The binder covered a surface of the ribosome assembly RNA-binding protein YhbY, from Legionellales, formed by two helices and neighbouring loops, where acidic side chains lay among nonpolar ones. The binder was a nanobody, numbered here sequentially along its chain.

Target sequence: MNKEQLLQLKKNAHHLKPVILIGQKGLSDAVMNETDVALNAHECIKVKVSGCERDERPMIINTLCESLNATLIDTIGHIAVIYRKNDKKSR

Starting nanobody: QVQLVESGGGSVQAGGSLRLSCAASGYTDSIIDMAWFRQAPGKGDERVAVIVPSIGTTNYADSVKGRFTISQDNAKNTVYLQMNSLKPEDTALYYCASLDRLTAFRFEKNWGQGTQVTVSS

The predicted pose of the binder on its target:
């Protein structure tokens, strides 16, 4: 991803709605599946992380992104914006 | 709480194939992903492949795309790395890792001990 693509994704992120909520259960199978489906459908989504300590939030997001091959675009409080290009959708 | 044991390493000529196995035991229902890493002499660690067992999603490093395939058994406790068209630069210590729900809050991986792969010209 080049600089221009990243900057455009950040500008558009403000208008995204939260799609995935991660609570005290963390990265359950349901959360993993819902996030994968949302990334396939929308490519760029918001993830809200609650029910954990402040220093744990980035660790959960790192795990999610590594597991699902997503890129962390921005963090705003409890909200992470993550991106994954869907080759099937872009064709 | 998750133990990982690799097997299947060895020596092979360039162009050959090997299949590595990583067997997980313990609290395997808590596993979020399983991945293969490698460490070549004089280089840092590289994550070559990852699978999310619950949904079957896979991803590969650019250096191995089209040559390596990660897969899992029906019980989802063993992952495999099929390595085809091997090159001398694939020579490395290969080890598996996992992230699980018990340690994800700390981003702490479970690591295997590794299995050596040597590819000669």
């Amino acid at each position: 991803m080049n600089k221009e693509q990243l900057l455009q994704l950040k500008k558009n992120a403000h208008h995204l709605k939260p799609v995935i909520l991660i609570g005290q259960k963390g990265l359950s199978d349901a959360v993993m599946n819902e996030t994968d489906v949302a990334l396939n459908a929308h490519e760029c989504i918001k993830v809200k992380v609650s029910g954990c300590e402040r220093d744990e939030r980035p660790m959960i997001i790192n795990t999610l992104c590594e597991s699902l091959n997503a890129t962390l675009i921005d963090t705003i409080g409890h909200i992470a914006v993550i991106y994954r290009k869907n080759d099937k959708k872009s064709r | 709480q998750v133990q990982l044991v690799e097997s299947g390493g060895g020596s092979v000529q360039a162009g050959g194939s090997l299949r590595l196995s990583c067997a997980a035991s313990g609290y395997t229902d808590s596993i979020i992903d399983m991945a293969w890493f490698r460490q070549a002499p004089g280089k840092g660690d590289e994550r070559v492949a990852v699978i999310v067992p619950s949904i079957g999603t896979t991803n590969y490093a650019d250096s191995v795309k089209g040559r390596f395939t990660i897969s899992q058994d029906n019980a989802k406790n063993t992952v495999y790395l099929q390595m085809n068209s091997l090159k001398p630069e694939d020579t490395a210590l290969y080890y598996c890792a996992s992230l699980d729900r018990l340690t994800a809050f700390r981003f702490e991986k479970n690591w295997g001990q590794g299995t050596q792969v040597t590819v000669s010209s």

All structures and binding outcomes were computed, not measured. Each variant carried one or two swaps in the nanobody and was compared with the best design so far.

## Variant 1

I55L/K109W was predicted to impair binding severely. In CDR2, I55 had rested against target N33 and D36, while K109 in CDR3 had formed a salt bridge with target E66. Tryptophan cannot supply that charge, but no reliable complex emerged to show which swap mattered.

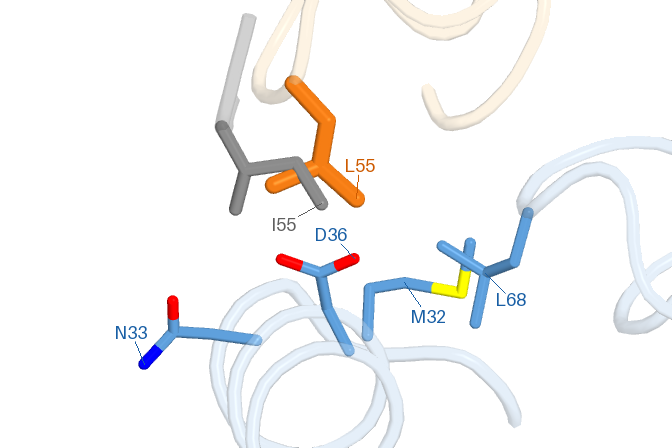
I55L near target M32, N33, D36 and L68, with the old side chain gray, the new one orange and target residues blue. These views use one predicted model apiece and draw its polar contacts as dashes; the discussion ignores those that don't recur across predictions.

## Variant 2

R101N/R106W was expected to be a much weaker binder. In CDR3, R101 had paired with target D29 and hydrogen-bonded to the L27 backbone, whereas R106 only grazed target M59. The variant could not be placed reliably, though short, neutral asparagine would presumably forfeit the salt bridge.

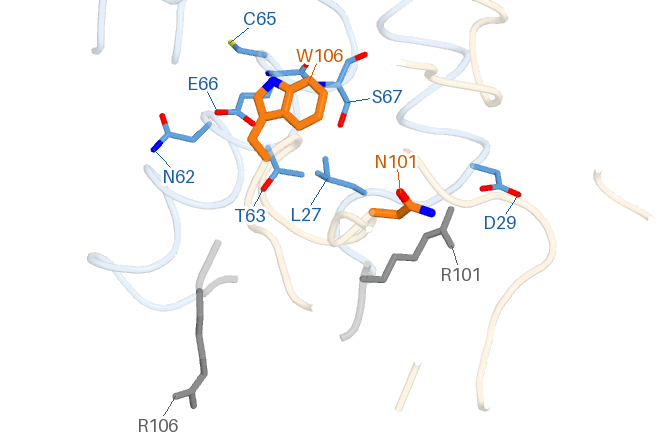
R101N/R106W laid onto the earlier complex, near target L27, D29, T63 and E66.

## Variant 3

D33E/S54N was predicted to diminish binding sharply. D33 in CDR1 had hydrogen-bonded to target S67, and S54 in CDR2 had lain against target D29. Both swaps lengthened a side chain, perhaps crowding close contacts, but the modelled arrangement was too uncertain to tell.

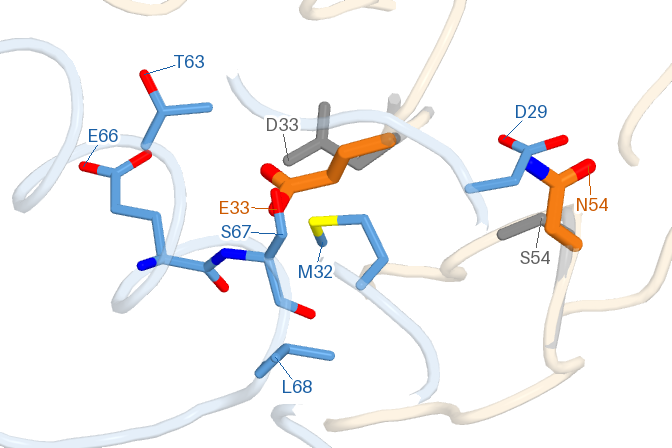
D33E/S54N laid onto the earlier complex, near target D29 and S67.

## Variant 4

I55R/T57D was predicted to impair binding greatly, and gave no trustworthy complex. Arginine replaced a compact contact with target N33 and D36. T57, also in CDR2, had only brushed target D36 and R84, and an aspartate there might have been repelled by D36.

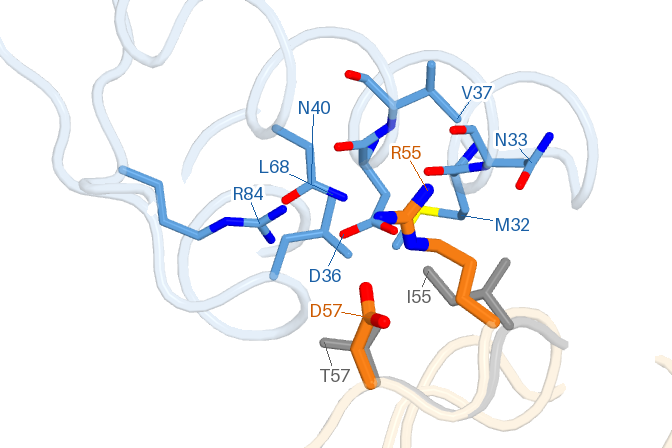
I55R/T57D laid onto the earlier complex, near target N33, D36 and R84.

## Variant 5

S54F/F105E was expected to be a weaker binder. F105 in CDR3 had leaned on target E56 and I60, so glutamate risked both repulsion and lost nonpolar contact. Phenylalanine at 54 added bulk beside target D29. Without a dependable structure, both explanations remained tentative.

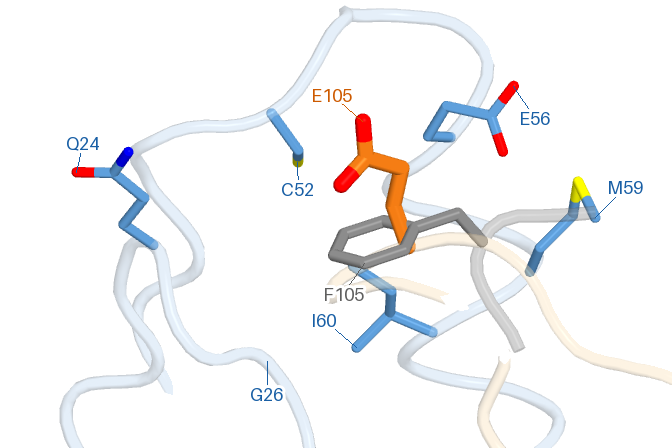
F105E near target E56, M59 and I60.

## Variant 6

T57R was predicted to improve binding. Where threonine had scarcely reached the target, arginine formed a salt bridge with D36 and lay against R84. The new charge pair apparently outweighed both the nearby positive charge of R84 and the loss of contact between binder I32 and target T63. The swap was kept.

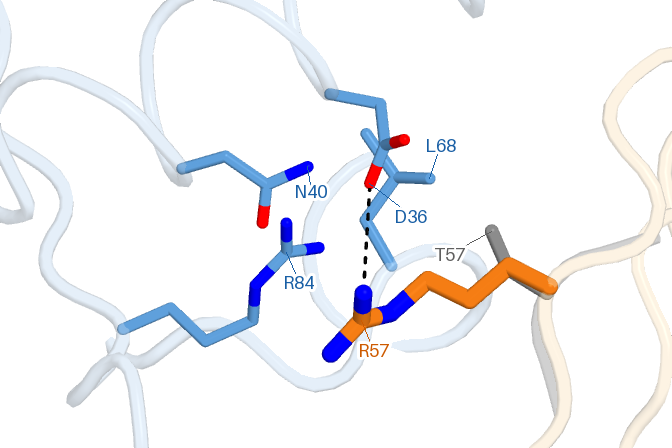
T57R near target D36, N40 and R84.

## Variant 7

L99T/K109R was predicted to boost binding, and both CDR3 swaps were carried forward. Threonine still touched target T63, and arginine preserved the salt bridge to target E66. Binder F105 gained contact with target G26, while binder R101 stopped resting on L27. These small shifts did not clearly explain the gain or assign it to either swap.

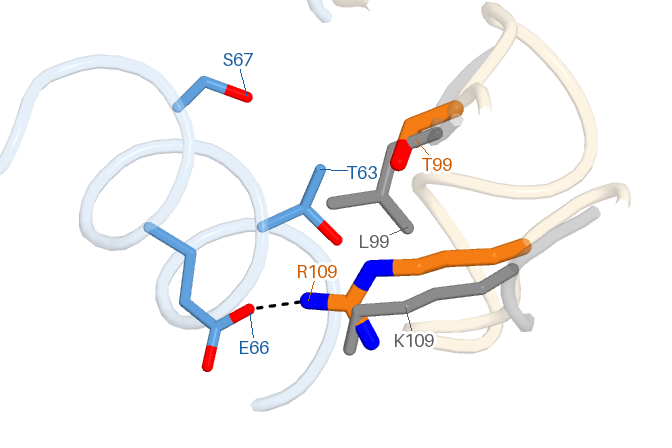
L99T/K109R near target T63, E66 and S67.

## Variant 8

A104L/F107Y was expected to be a weaker binder. In CDR3, leucine still touched target T63 but lacked alanine's backbone hydrogen bond to it. F107 had spread across target M59, N62, T63 and E66, whereas tyrosine retained only M59. The larger side chains may have unseated the loop, despite new contacts elsewhere.

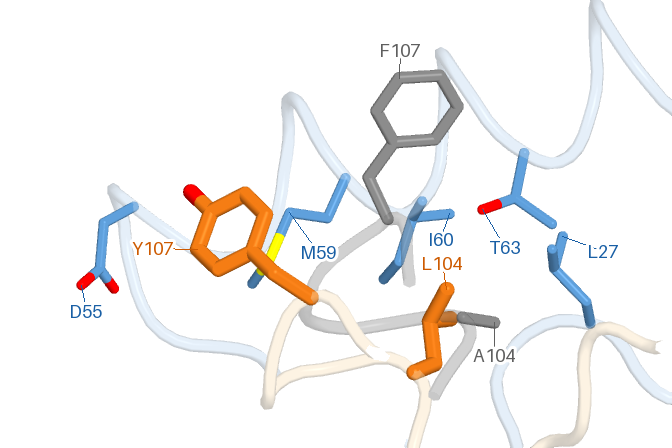
A104L/F107Y near target M59, I60 and T63, with the old binder laid onto the new complex.

## Variant 9

V52P/F107R was predicted to diminish binding greatly. Proline in CDR2 only skimmed target S67, where valine had sat closely. R107 formed a salt bridge with target E66 but lost T63, and framework R47 lost its own bridge to E66. The new charge pair thus seemed merely to replace another while packing suffered.

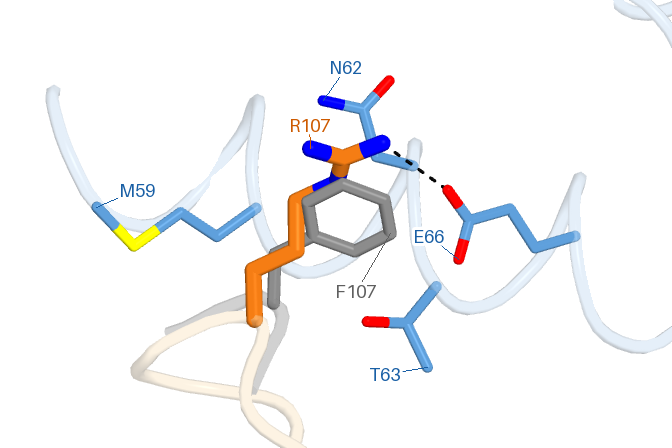
F107R near target M59, N62, T63 and E66.

## Variant 10

A104P was predicted to impair binding severely, leaving no credible complex. Alanine had contacted target T63 and made a backbone hydrogen bond to it. Proline restricts the backbone and lacks an amide hydrogen, so it may not have suited the loop as then arranged.

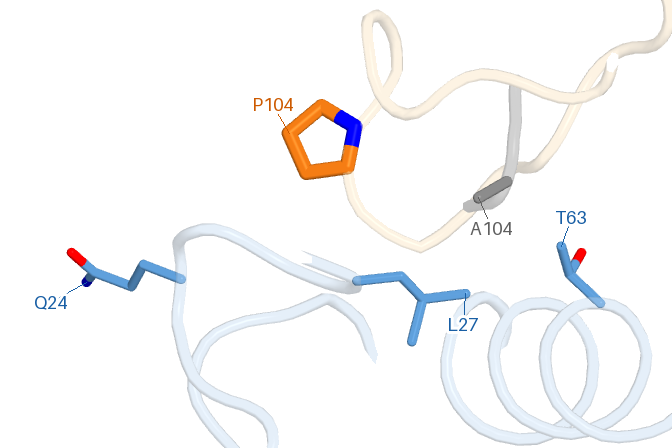
A104P laid onto the earlier complex, near target Q24, L27 and T63.

## Variant 11

T99V/A104P was expected to be a stronger binder, and became the best design so far. V99 only grazed target T63, and P104 left T63 for target K25. Binder F105 gained target G23 and Q24, and R101 regained its hydrogen bond to the L27 backbone, although F107 lost N62 and E66, and R47 lost its salt bridge.

Since A104P alone had fared badly, its effect depended on position 99. Replacing threonine's hydroxyl with a methyl group may have let CDR3 settle toward the target's loop.

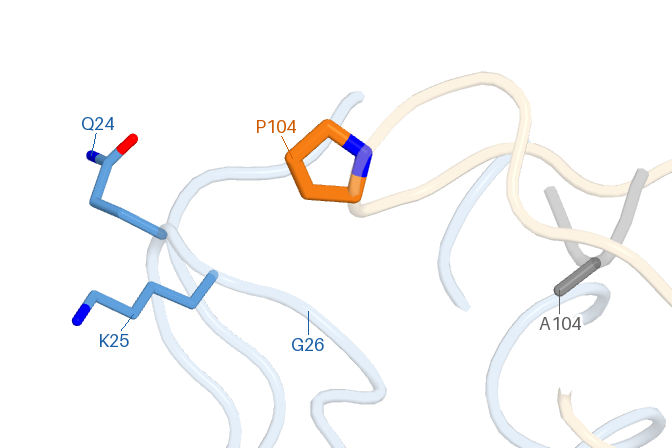
A104P near target Q24, K25 and G26, with the old binder laid onto the new complex.

## Variant 12

R106H was predicted to diminish binding. By this stage, R106 formed salt bridges with target D55 and E56. Histidine, shorter and mostly neutral, touched only target M59, suggesting that this acidic patch favored a long, positive side chain.

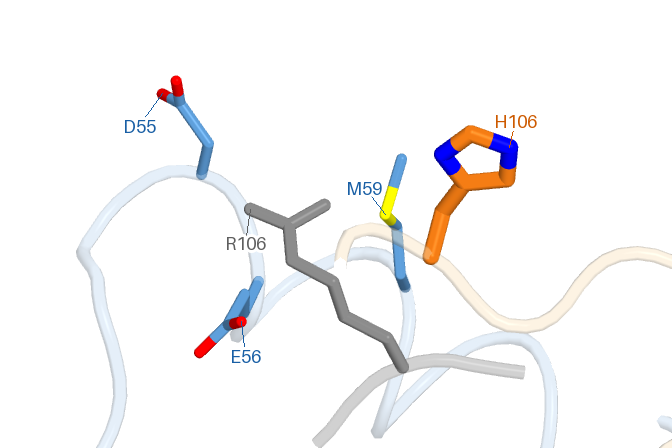
R106H near target D55, E56 and M59.

## Variant 13

I55G/N59P was expected to be a far weaker binder. Glycine removed the side chain that had met target N33 and D36, and proline removed the amide that had hydrogen-bonded to target N69. Either might also have distorted CDR2, but no reliable structure was obtained.

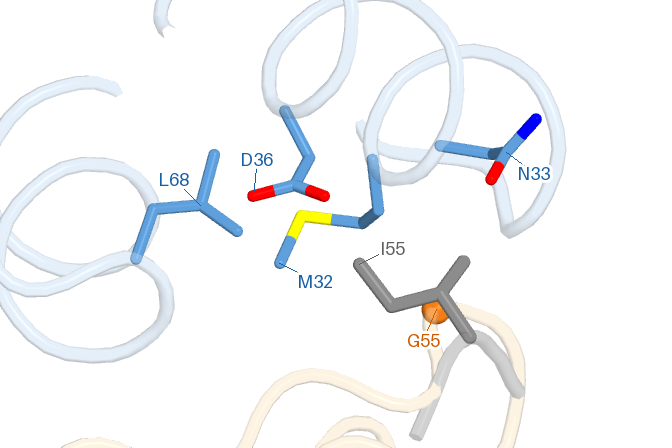
I55G near target M32, N33, D36 and L68.

## Variant 14

I32V was predicted to leave binding essentially unchanged, and was not kept. The smaller CDR1 side chain lost target L27 but retained target M32, which binder V52 now also touched, perhaps compensating.

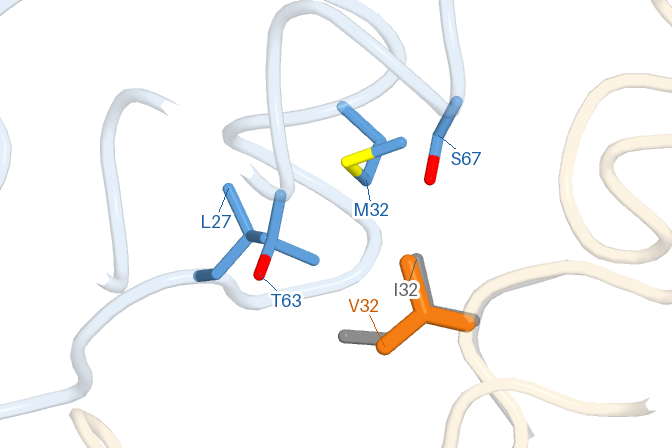
I32V near target L27, M32, T63 and S67.

## Variant 15

V52F/R101Q was predicted to impair binding greatly. Phenylalanine added bulk where valine had met target S67, and glutamine removed the charge that had paired with target D29. The variant had no dependable placement, so the two effects could not be separated.

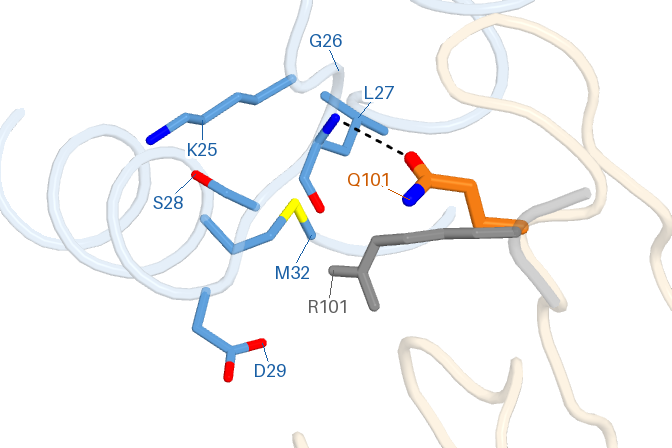
R101Q near target L27, S28 and D29.

## Variant 16

P104S/F105G was predicted to diminish binding sharply. Serine touched target Q24 instead of K25. The F105 ring had nestled among target G23, Q24, G26, G51, C52, E56 and I60, whereas glycine only brushed E56, M59 and I60. Emptying that site probably contributed, as may the loop's added flexibility.

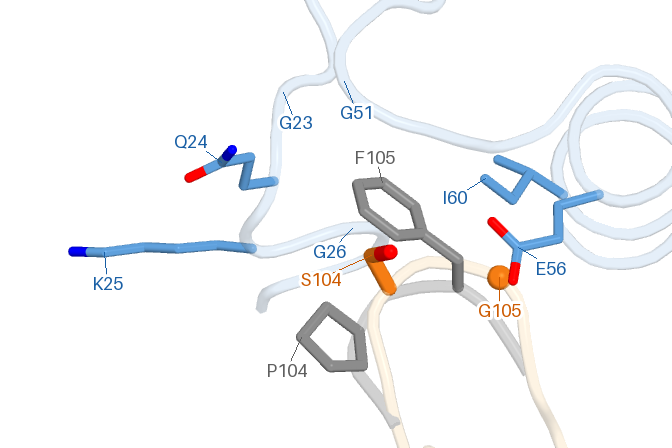
P104S/F105G near target G23, Q24, K25, G26, E56 and I60.

## Variant 17

R57W/N59Q was expected to be a much weaker binder. R57's salt bridge to target D36 and hydrogen bond to N40 disappeared, as did N59's hydrogen bond to target N69. The nanobody adopted a different orientation, with W57 against target D29, M32, S67 and L68 and Q59 bonded to D36. These new contacts apparently did not compensate.

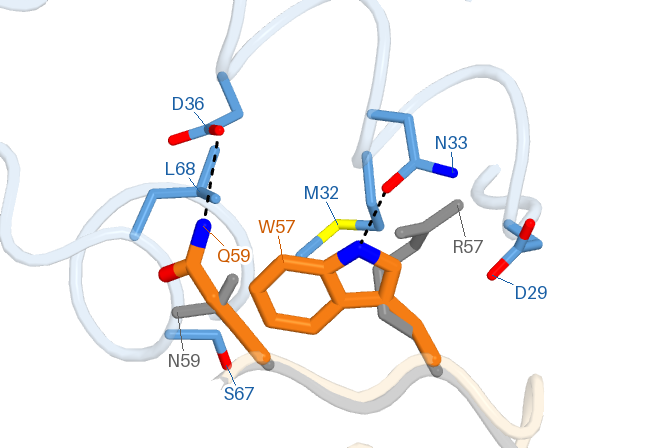
R57W/N59Q near target D29, M32, N33 and D36, with the old binder laid onto the new complex.

## What the target wants from a binder

The best design overall was variant 11, carrying T57R/L99V/A104P/K109R relative to the start. It was expected to be a much stronger binder than the starting nanobody, and its interface was modelled with confidence.

Final sequence: QVQLVESGGGSVQAGGSLRLSCAASGYTDSIIDMAWFRQAPGKGDERVAVIVPSIGRTNYADSVKGRFTISQDNAKNTVYLQMNSLKPEDTALYYCASVDRLTPFRFERNWGQGTQVTVSS

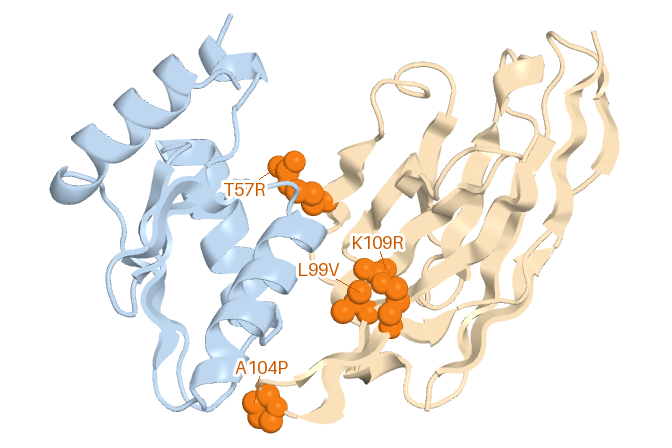
The final complex, with the target pale blue, the binder pale orange and side chains that differ from the start as orange spheres.

The predictions favored long, positive side chains facing the target's acids: binder R57 at D36, R101 at D29, R106 at D55 and E56, and R109 at E66. Single swaps supported this directly at 57 and 106. They also favored phenylalanine at 105, between the target's glycine-containing loops and I60, and at 107, against target L27, I60 and T63. Proline at 104 helped only when accompanied by valine at 99.

Compact binder residues I32, V52, S54 and I55 lined the target helices, with valine tolerated at 32, while D33, R47 and N59 hydrogen-bonded to target S67, E66 and N69, respectively. The predictions argued against removing the positive charges, replacing either phenylalanine or resizing the close CDR2 contacts, although most of that evidence came from paired swaps.